# Side-chain replacements in a minibinder against a DUF2147 protein

The starting design was a 65-residue minibinder, modelled with two helices, a loop and a short strand resting against a DUF2147 domain-containing protein from Rhodomicrobium. All structures and binding effects described here were inferred by computation, and none was measured.

Target sequence: MIKGRRIRAIAGACALAVALPLSAWGAAEDAIGNWRDADSGGIVSVYSCGGGICVKVVKPGKGREKDDANPNPQLKGRSMAGVVLMNGATKAGADKWKGKLYNSEDGETYTGYLTSSGKDELKLEGCVLGGMICKSRTWKRVQ

Starting binder sequence: MTLREELEEIFDRHPEDRHKMDGVLERIEANLRGEHHDDMFPFKNDDLFDEIKALIRRAFARAAQ

Predicted complex (target, then binder):
Amino acid sequence: MIKGRRIRAIAGACALAVALPLSAWGAAEDAIGNWRDADSGGIVSVYSCGGGICVKVVKPGKGREKDDANPNPQLKGRSMAGVVLMNGATKAGADKWKGKLYNSEDGETYTGYLTSSGKDELKLEGCVLGGMICKSRTWKRVQ
Amino acid sequence: MTLREELEEIFDRHPEDRHKMDGVLERIEANLRGEHHDDMFPFKNDDLFDEIKALIRRAFARAAQ
């Protein structure tokens, strides 16, 4: 009998590695973390909140430091740092979250989707026509 | 000018995506009739998406009058 001091998966079955926290982390939960928008250089944080996920601005993208397009005059012109873009998005598939998505570029709220593609790539989509016609962006994980 | 003609002008400026024009038209017309599509129709080109969105807003505003 070999006492298992080191657990290794054999034949693709990492059963002991699966037993500890696997139920807490699936493909959709790969969205949690910090992400850079390749186009603007902006950084967002995706985090657990109230049984779903939230997205907030950590570093505004180039030219997007202020919320100048916001339709609410009390919010117009606010700093974008710390602004919550998605609040309480719900799991919409094995690798996907769905929720309202605020876009400061035009001041509009879209139907938003976050889709994980491996651990280092996140696709953000903002959709009109009830989710039928969408703008798509790819974000890269950062530390 | 018809919705198709407006879309043709938009897609003339974006020839790499012209094959998507009929799908966009179908979705706008269906939605104006209150019909739904379940699939997403994504765009990576921001300028094209913005022009389509503006057309959608005009089309719905005209239908509401």

The binder's Phe41 and Phe43 formed backbone hydrogen bonds along a target strand, at Met132, Cys134 and Ser136. From binder helix 3, Phe49 lay among target Tyr110, Val128, Ile133, Cys134 and Lys135, while Ile56 and Phe60 met Leu129. Asp46, Lys53 and Arg57 of the same helix formed salt bridges. Helix 2 and the following loop covered target Leu129, Met132 and Ile133.

Each candidate was compared with the parent sequence, meaning the best design up to that point.

## F49Q

Replacing Phe49 in binder helix 3 with glutamine lowered predicted affinity. The ring had occupied a largely nonpolar patch around target Tyr110, Val128 and Ile133. A smaller, polar amide probably suited this patch poorly, although the candidate could not be positioned reliably.

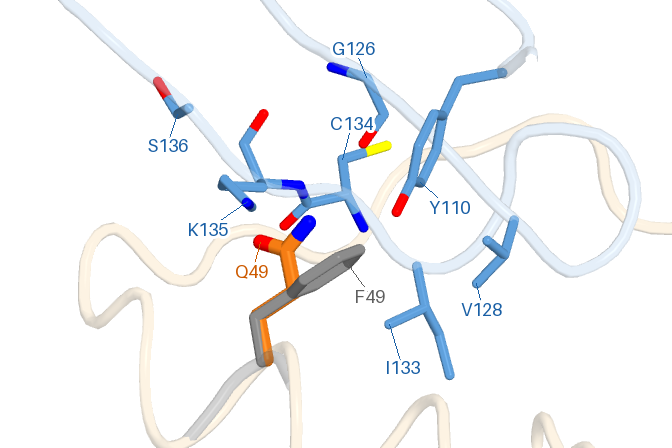
F49Q overlaid on the parent's pose near target Tyr110, Val128 and Ile133, with the old side chain gray, the new one orange and target residues blue. In every panel, a dashed line is a polar contact in that particular model; the text counts only contacts that most of the models share.

## D39Y

Tyrosine in place of the binder's loop residue Asp39 left predicted affinity about the same. Aspartate had only grazed target Met132, and tyrosine merely skimmed Gly131 and Met132. Elsewhere, binder Val24 took over from Arg27 against target Ile133. The replacement was not kept.

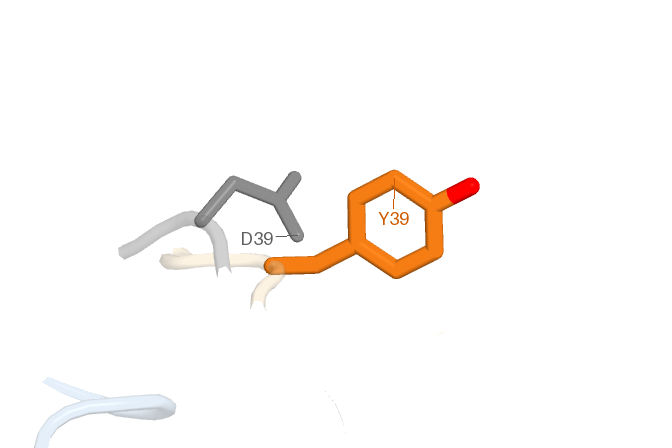
D39Y, with no target residue near enough to draw.

## F49R

With arginine at binder position 49, predicted affinity fell. No dependable arrangement of the complex emerged, so the new contacts were unknown. Arginine is long, but burying its charge in the nonpolar site that had held phenylalanine would probably be costly.

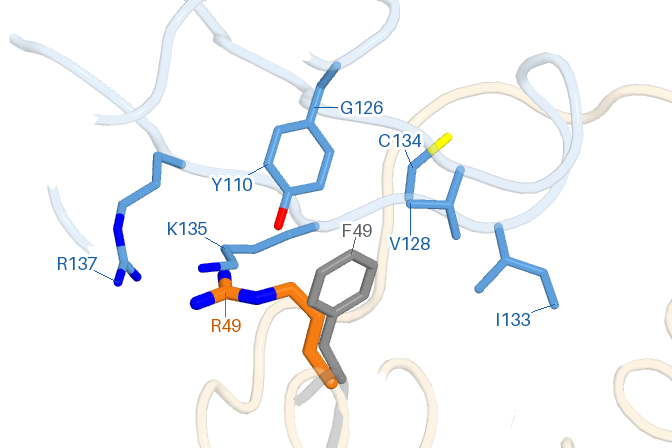
F49R overlaid on the parent's pose, among target Tyr110, Val128, Ile133 and Lys135.

## F41Y

Exchanging Phe41 in the binder strand for tyrosine made no appreciable difference to predicted affinity. Both residues hydrogen-bonded to target Met132 and Cys134 through the backbone, which an added ring hydroxyl would not be expected to disturb. The parent sequence stood.

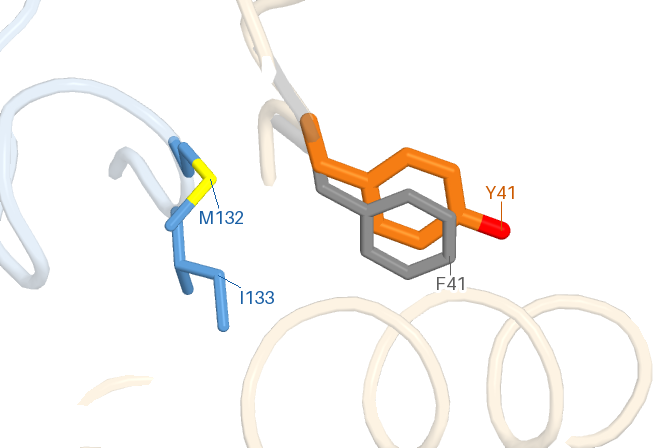
F41Y beside target Met132 and Ile133.

## D39E

Predicted affinity held steady when binder Asp39 became glutamate. The longer acid remained at the fringe of target Met132. Together with the tyrosine result, this suggested that the position contributed little to the interface, and aspartate stayed.

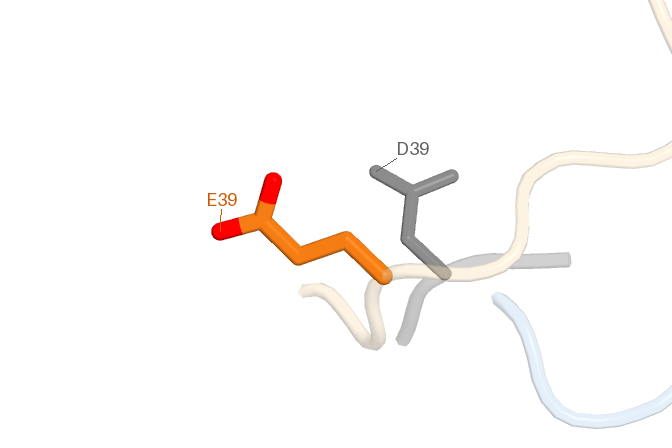
D39E, shown without target residues because none lay close enough.

## F41M+F49V

This candidate combined methionine at binder position 41 with valine at 49, and predicted affinity fell. Its placement on the target was uncertain. Valine is probably too short to span the patch that Phe49 had covered, but the loss could not be assigned to either replacement alone.

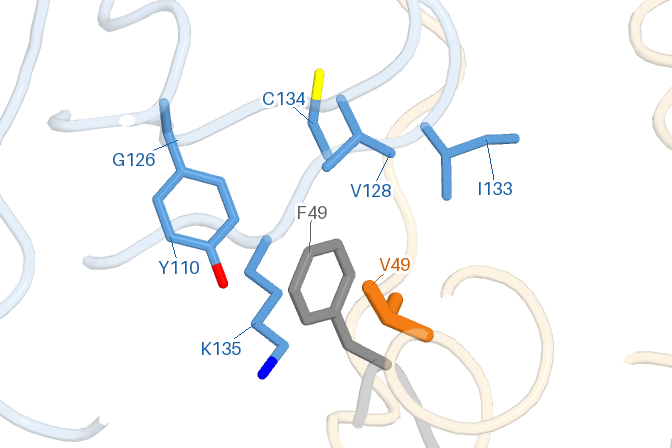
F49V with target Tyr110, Val128, Ile133 and Cys134.

## D46T

Threonine replaced Asp46 in binder helix 3 with little effect on predicted affinity, and was not adopted. A salt bridge to target Arg137 gave way to marginal contact with Lys135 and Arg137. The bridge seemed dispensable, as ion pairs can be when water competes for both partners.

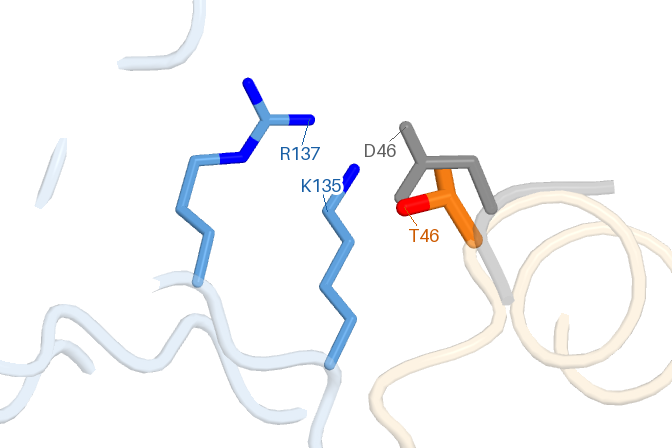
D46T near target Lys135 and Arg137.

## M40H

Changing Met40 in the binder loop to histidine left predicted affinity level. Histidine preserved the contacts with target Tyr113 and Cys134, reached Lys96 and Glu125, and hydrogen-bonded to the latter. The cost of stripping water from polar groups may have offset these additions. Methionine was retained.

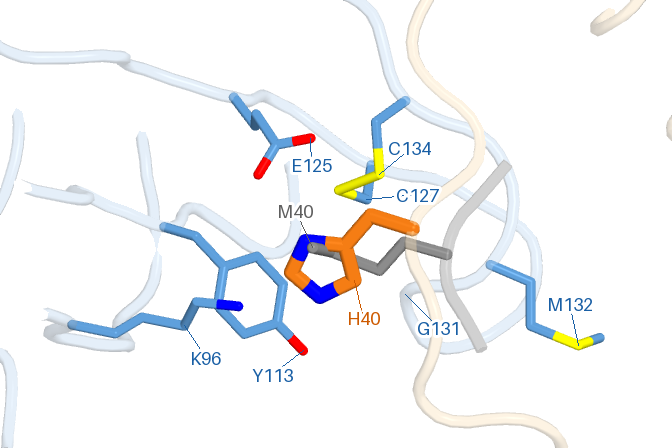
M40H among target Lys96, Tyr113, Glu125 and Cys134.

## R27L+F49Q

Leucine at position 27 of binder helix 2, paired with glutamine at 49, reduced predicted affinity. Both original residues had touched target Ile133, but the candidate gave no trustworthy pose for comparison. F49Q had been unfavorable alone, and Leu27 did not rescue it.

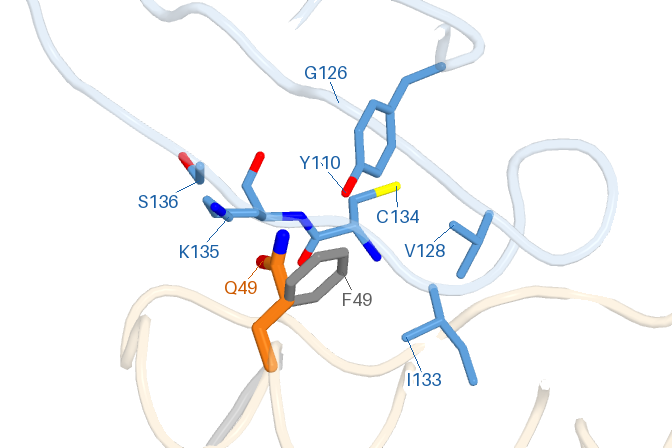
F49Q from the paired replacement, overlaid on the parent's pose near target Tyr110, Val128 and Ile133.

## N31S

When Asn31 in binder helix 2 became serine, predicted affinity rose. Asparagine had rested against target Leu129 and Met132, whereas serine met only Leu129. A smaller residue may have fitted more comfortably, though the contacts alone did not explain the gain. This candidate became the parent sequence.

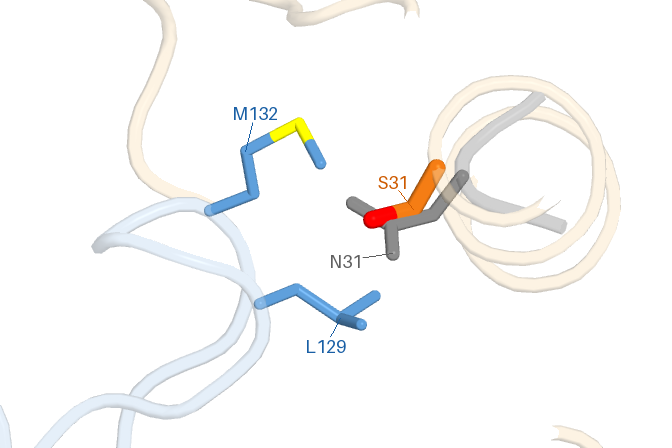
N31S beside target Leu129 and Met132.

## I56F+F60V

In binder helix 3, Ile56 became phenylalanine and Phe60 became valine, and predicted affinity fell sharply. Both original side chains had lain against target Leu129, and the candidate could not be placed with confidence. Since the new residues were also hydrophobic, shape probably mattered here, although their separate effects were unresolved.

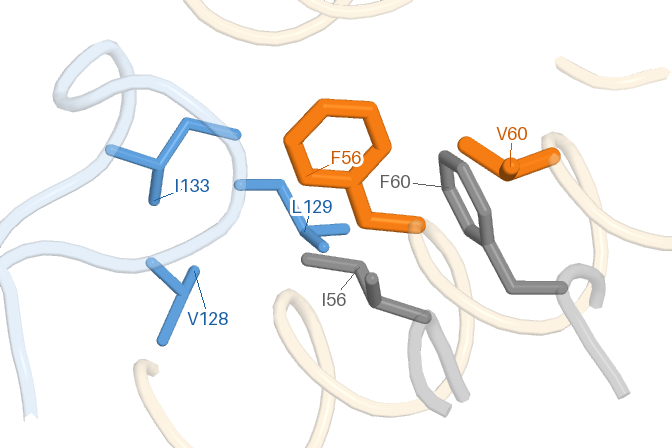
I56F+F60V with target Val128, Leu129 and Ile133.

## I56V

Shortening binder Ile56 to valine lowered predicted affinity. Valine still reached target Leu129, but with one carbon fewer it may have fitted less snugly. Binder Asp50 also came close to target Asp106, a possible source of charge repulsion.

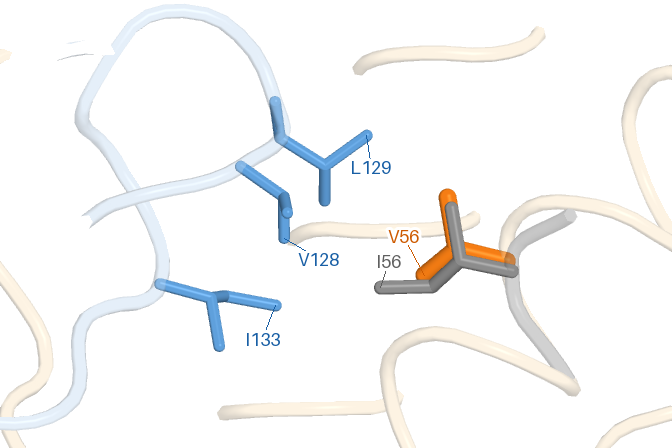
I56V near target Val128, Leu129 and Ile133.

## K53Q

Predicted affinity dropped when glutamine replaced Lys53 in binder helix 3. Glutamine maintained the hydrogen bond to target Tyr110 and the packing against Tyr110 and Val128, but lost the salt bridge to Asp106. The positive charge therefore appeared useful, although binder Ile52 also lost contact with target Ile133.

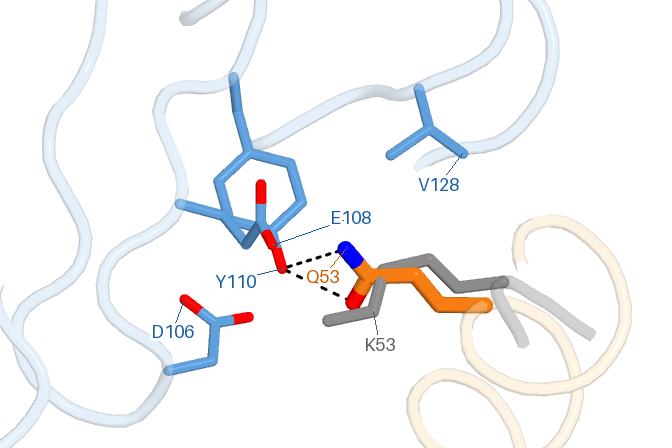
K53Q among target Asp106, Glu108, Tyr110 and Val128.

## F41M+I56L

Methionine at binder position 41 together with leucine at 56 brought a fall in predicted affinity. Met41 preserved the backbone hydrogen bonds but lacked the contact that Phe41 made with target Ile133 in this parent. Leu56 touched target Val128 as well as Leu129. Either the lost ring contact or leucine's different branching could have been responsible.

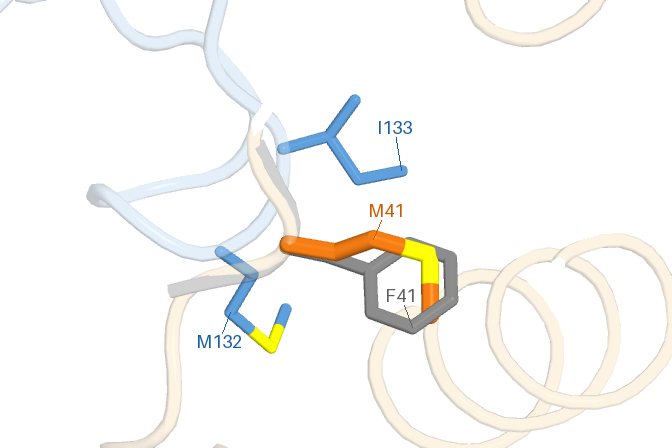
F41M beside target Met132 and Ile133.

## P42V

Replacing Pro42 in the binder strand with valine raised predicted affinity. Both residues only brushed target Glu125, Cys134 and Ser136, while binder Met40 gained contact with target Met132. Valine favors extended strands and proline tends to interrupt them, so the benefit may have come through the backbone. P42V joined N31S in the parent sequence.

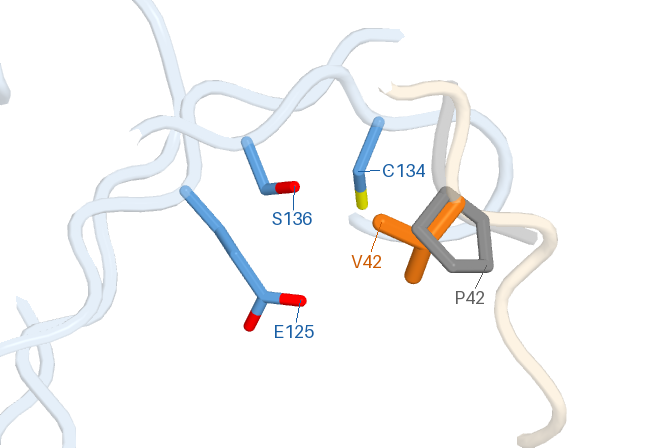
P42V near target Glu125, Cys134 and Ser136.

## H37L

With leucine in place of the binder's loop residue His37, predicted affinity rose. Each lay against target Met132, and the nonpolar leucine was plausibly a better partner for that hydrophobic side chain. The gain came even though binder Met40 lost its contact with Met132. H37L was carried forward.

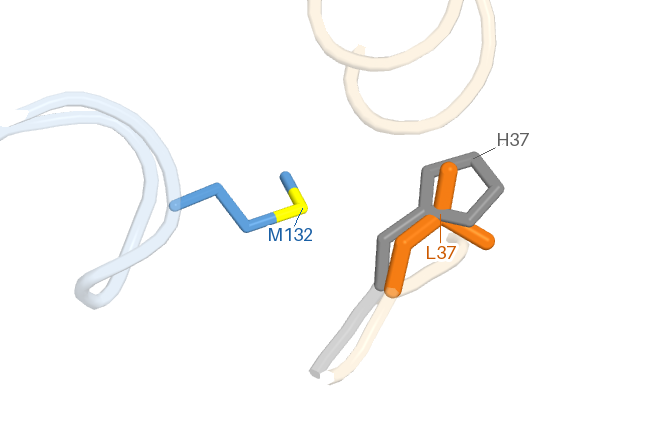
H37L beside target Met132.

## I28W

Tryptophan at position 28 of binder helix 2 caused a steep fall in predicted affinity. Isoleucine had scarcely reached target Leu129 and Ile133. Tryptophan made fuller contact with Leu129, but binder Ile52 parted from target Ile133, suggesting that the bulky ring had disturbed the seating of the helices.

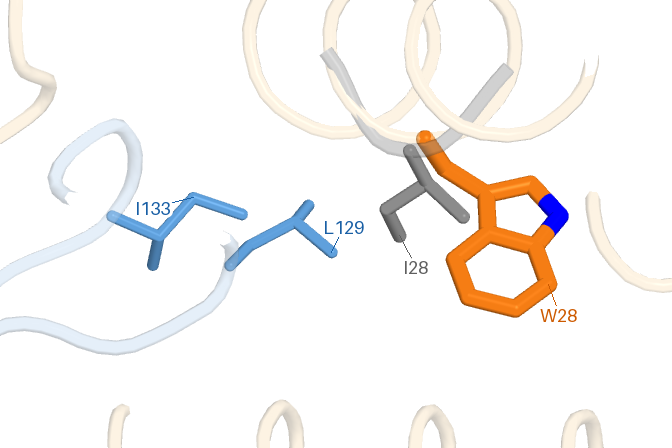
I28W with target Leu129 and Ile133.

## F41V+K44N

Valine replaced Phe41 in the binder strand, asparagine replaced Lys44 in the following loop, and predicted affinity rose. Val41 kept the backbone bonds to target Met132 and Cys134, and Asn44, like lysine, only grazed Ser136. Binder Met40 regained contact with target Met132. Valine's strand preference may have helped, but neither replacement was tested alone. Both were kept.

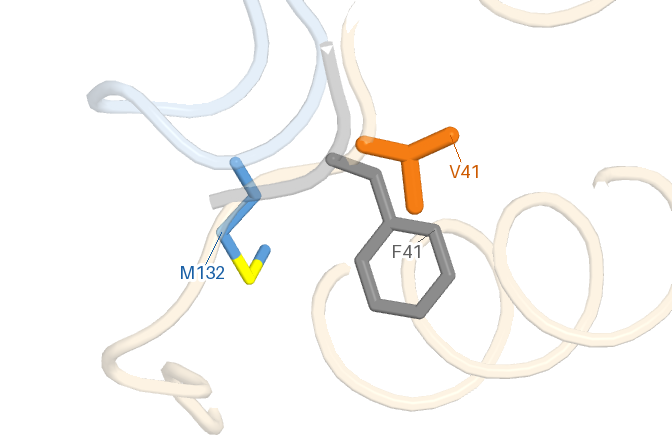
F41V beside target Met132.

## N31S+H37L+F41V+P42V+K44N

The best design of the series carried these five replacements. Its predicted affinity was far above that of the starting design, and its interface was modelled with confidence.

Final binder sequence: MTLREELEEIFDRHPEDRHKMDGVLERIEASLRGEHLDDMVVFNNDDLFDEIKALIRRAFARAAQ

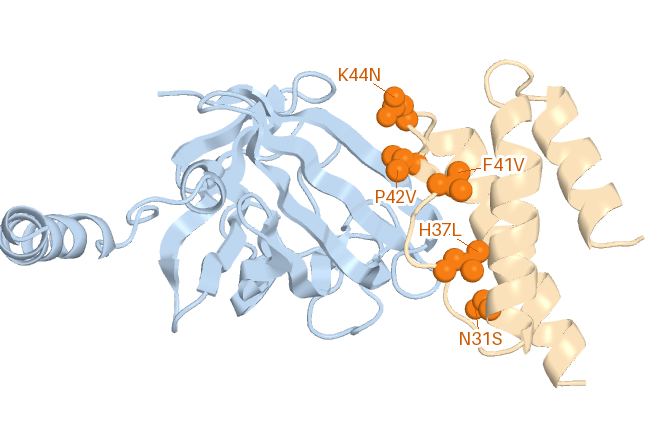
The whole final complex, with the target pale blue, the binder pale orange and side chains that differ from the start as orange spheres.

## What the target asks of a binder

The predictions favored a binder that paired its backbone with the target strand from Met132 to Ser136 and covered the neighboring nonpolar surface. Binder positions 41 and 43 supplied the hydrogen bonds, with valine preferred to proline between them. Position 41 accepted phenylalanine, tyrosine or, alongside Asn44, valine.

On binder helix 3, the favored residues were an aromatic Phe49 over target Tyr110, Val128 and Ile133, hydrophobic Ile56 and Phe60 against Leu129, and a positive Lys53 facing Asp106 and Glu108. Binder Arg57 also paired with Glu108, but was never varied. Elsewhere in the binder, the predictions preferred a small serine at 31 and a nonpolar leucine at 37, and were indifferent to the replacements tried at 39, 40 and 46.

The computed outcomes argued against polar or charged residues at binder position 49, removal of the charge at 53, a shorter side chain at 56 and a bulky ring at 28. Additional contacts were an unreliable guide: His40 and Trp28 each made some, yet neither raised predicted affinity.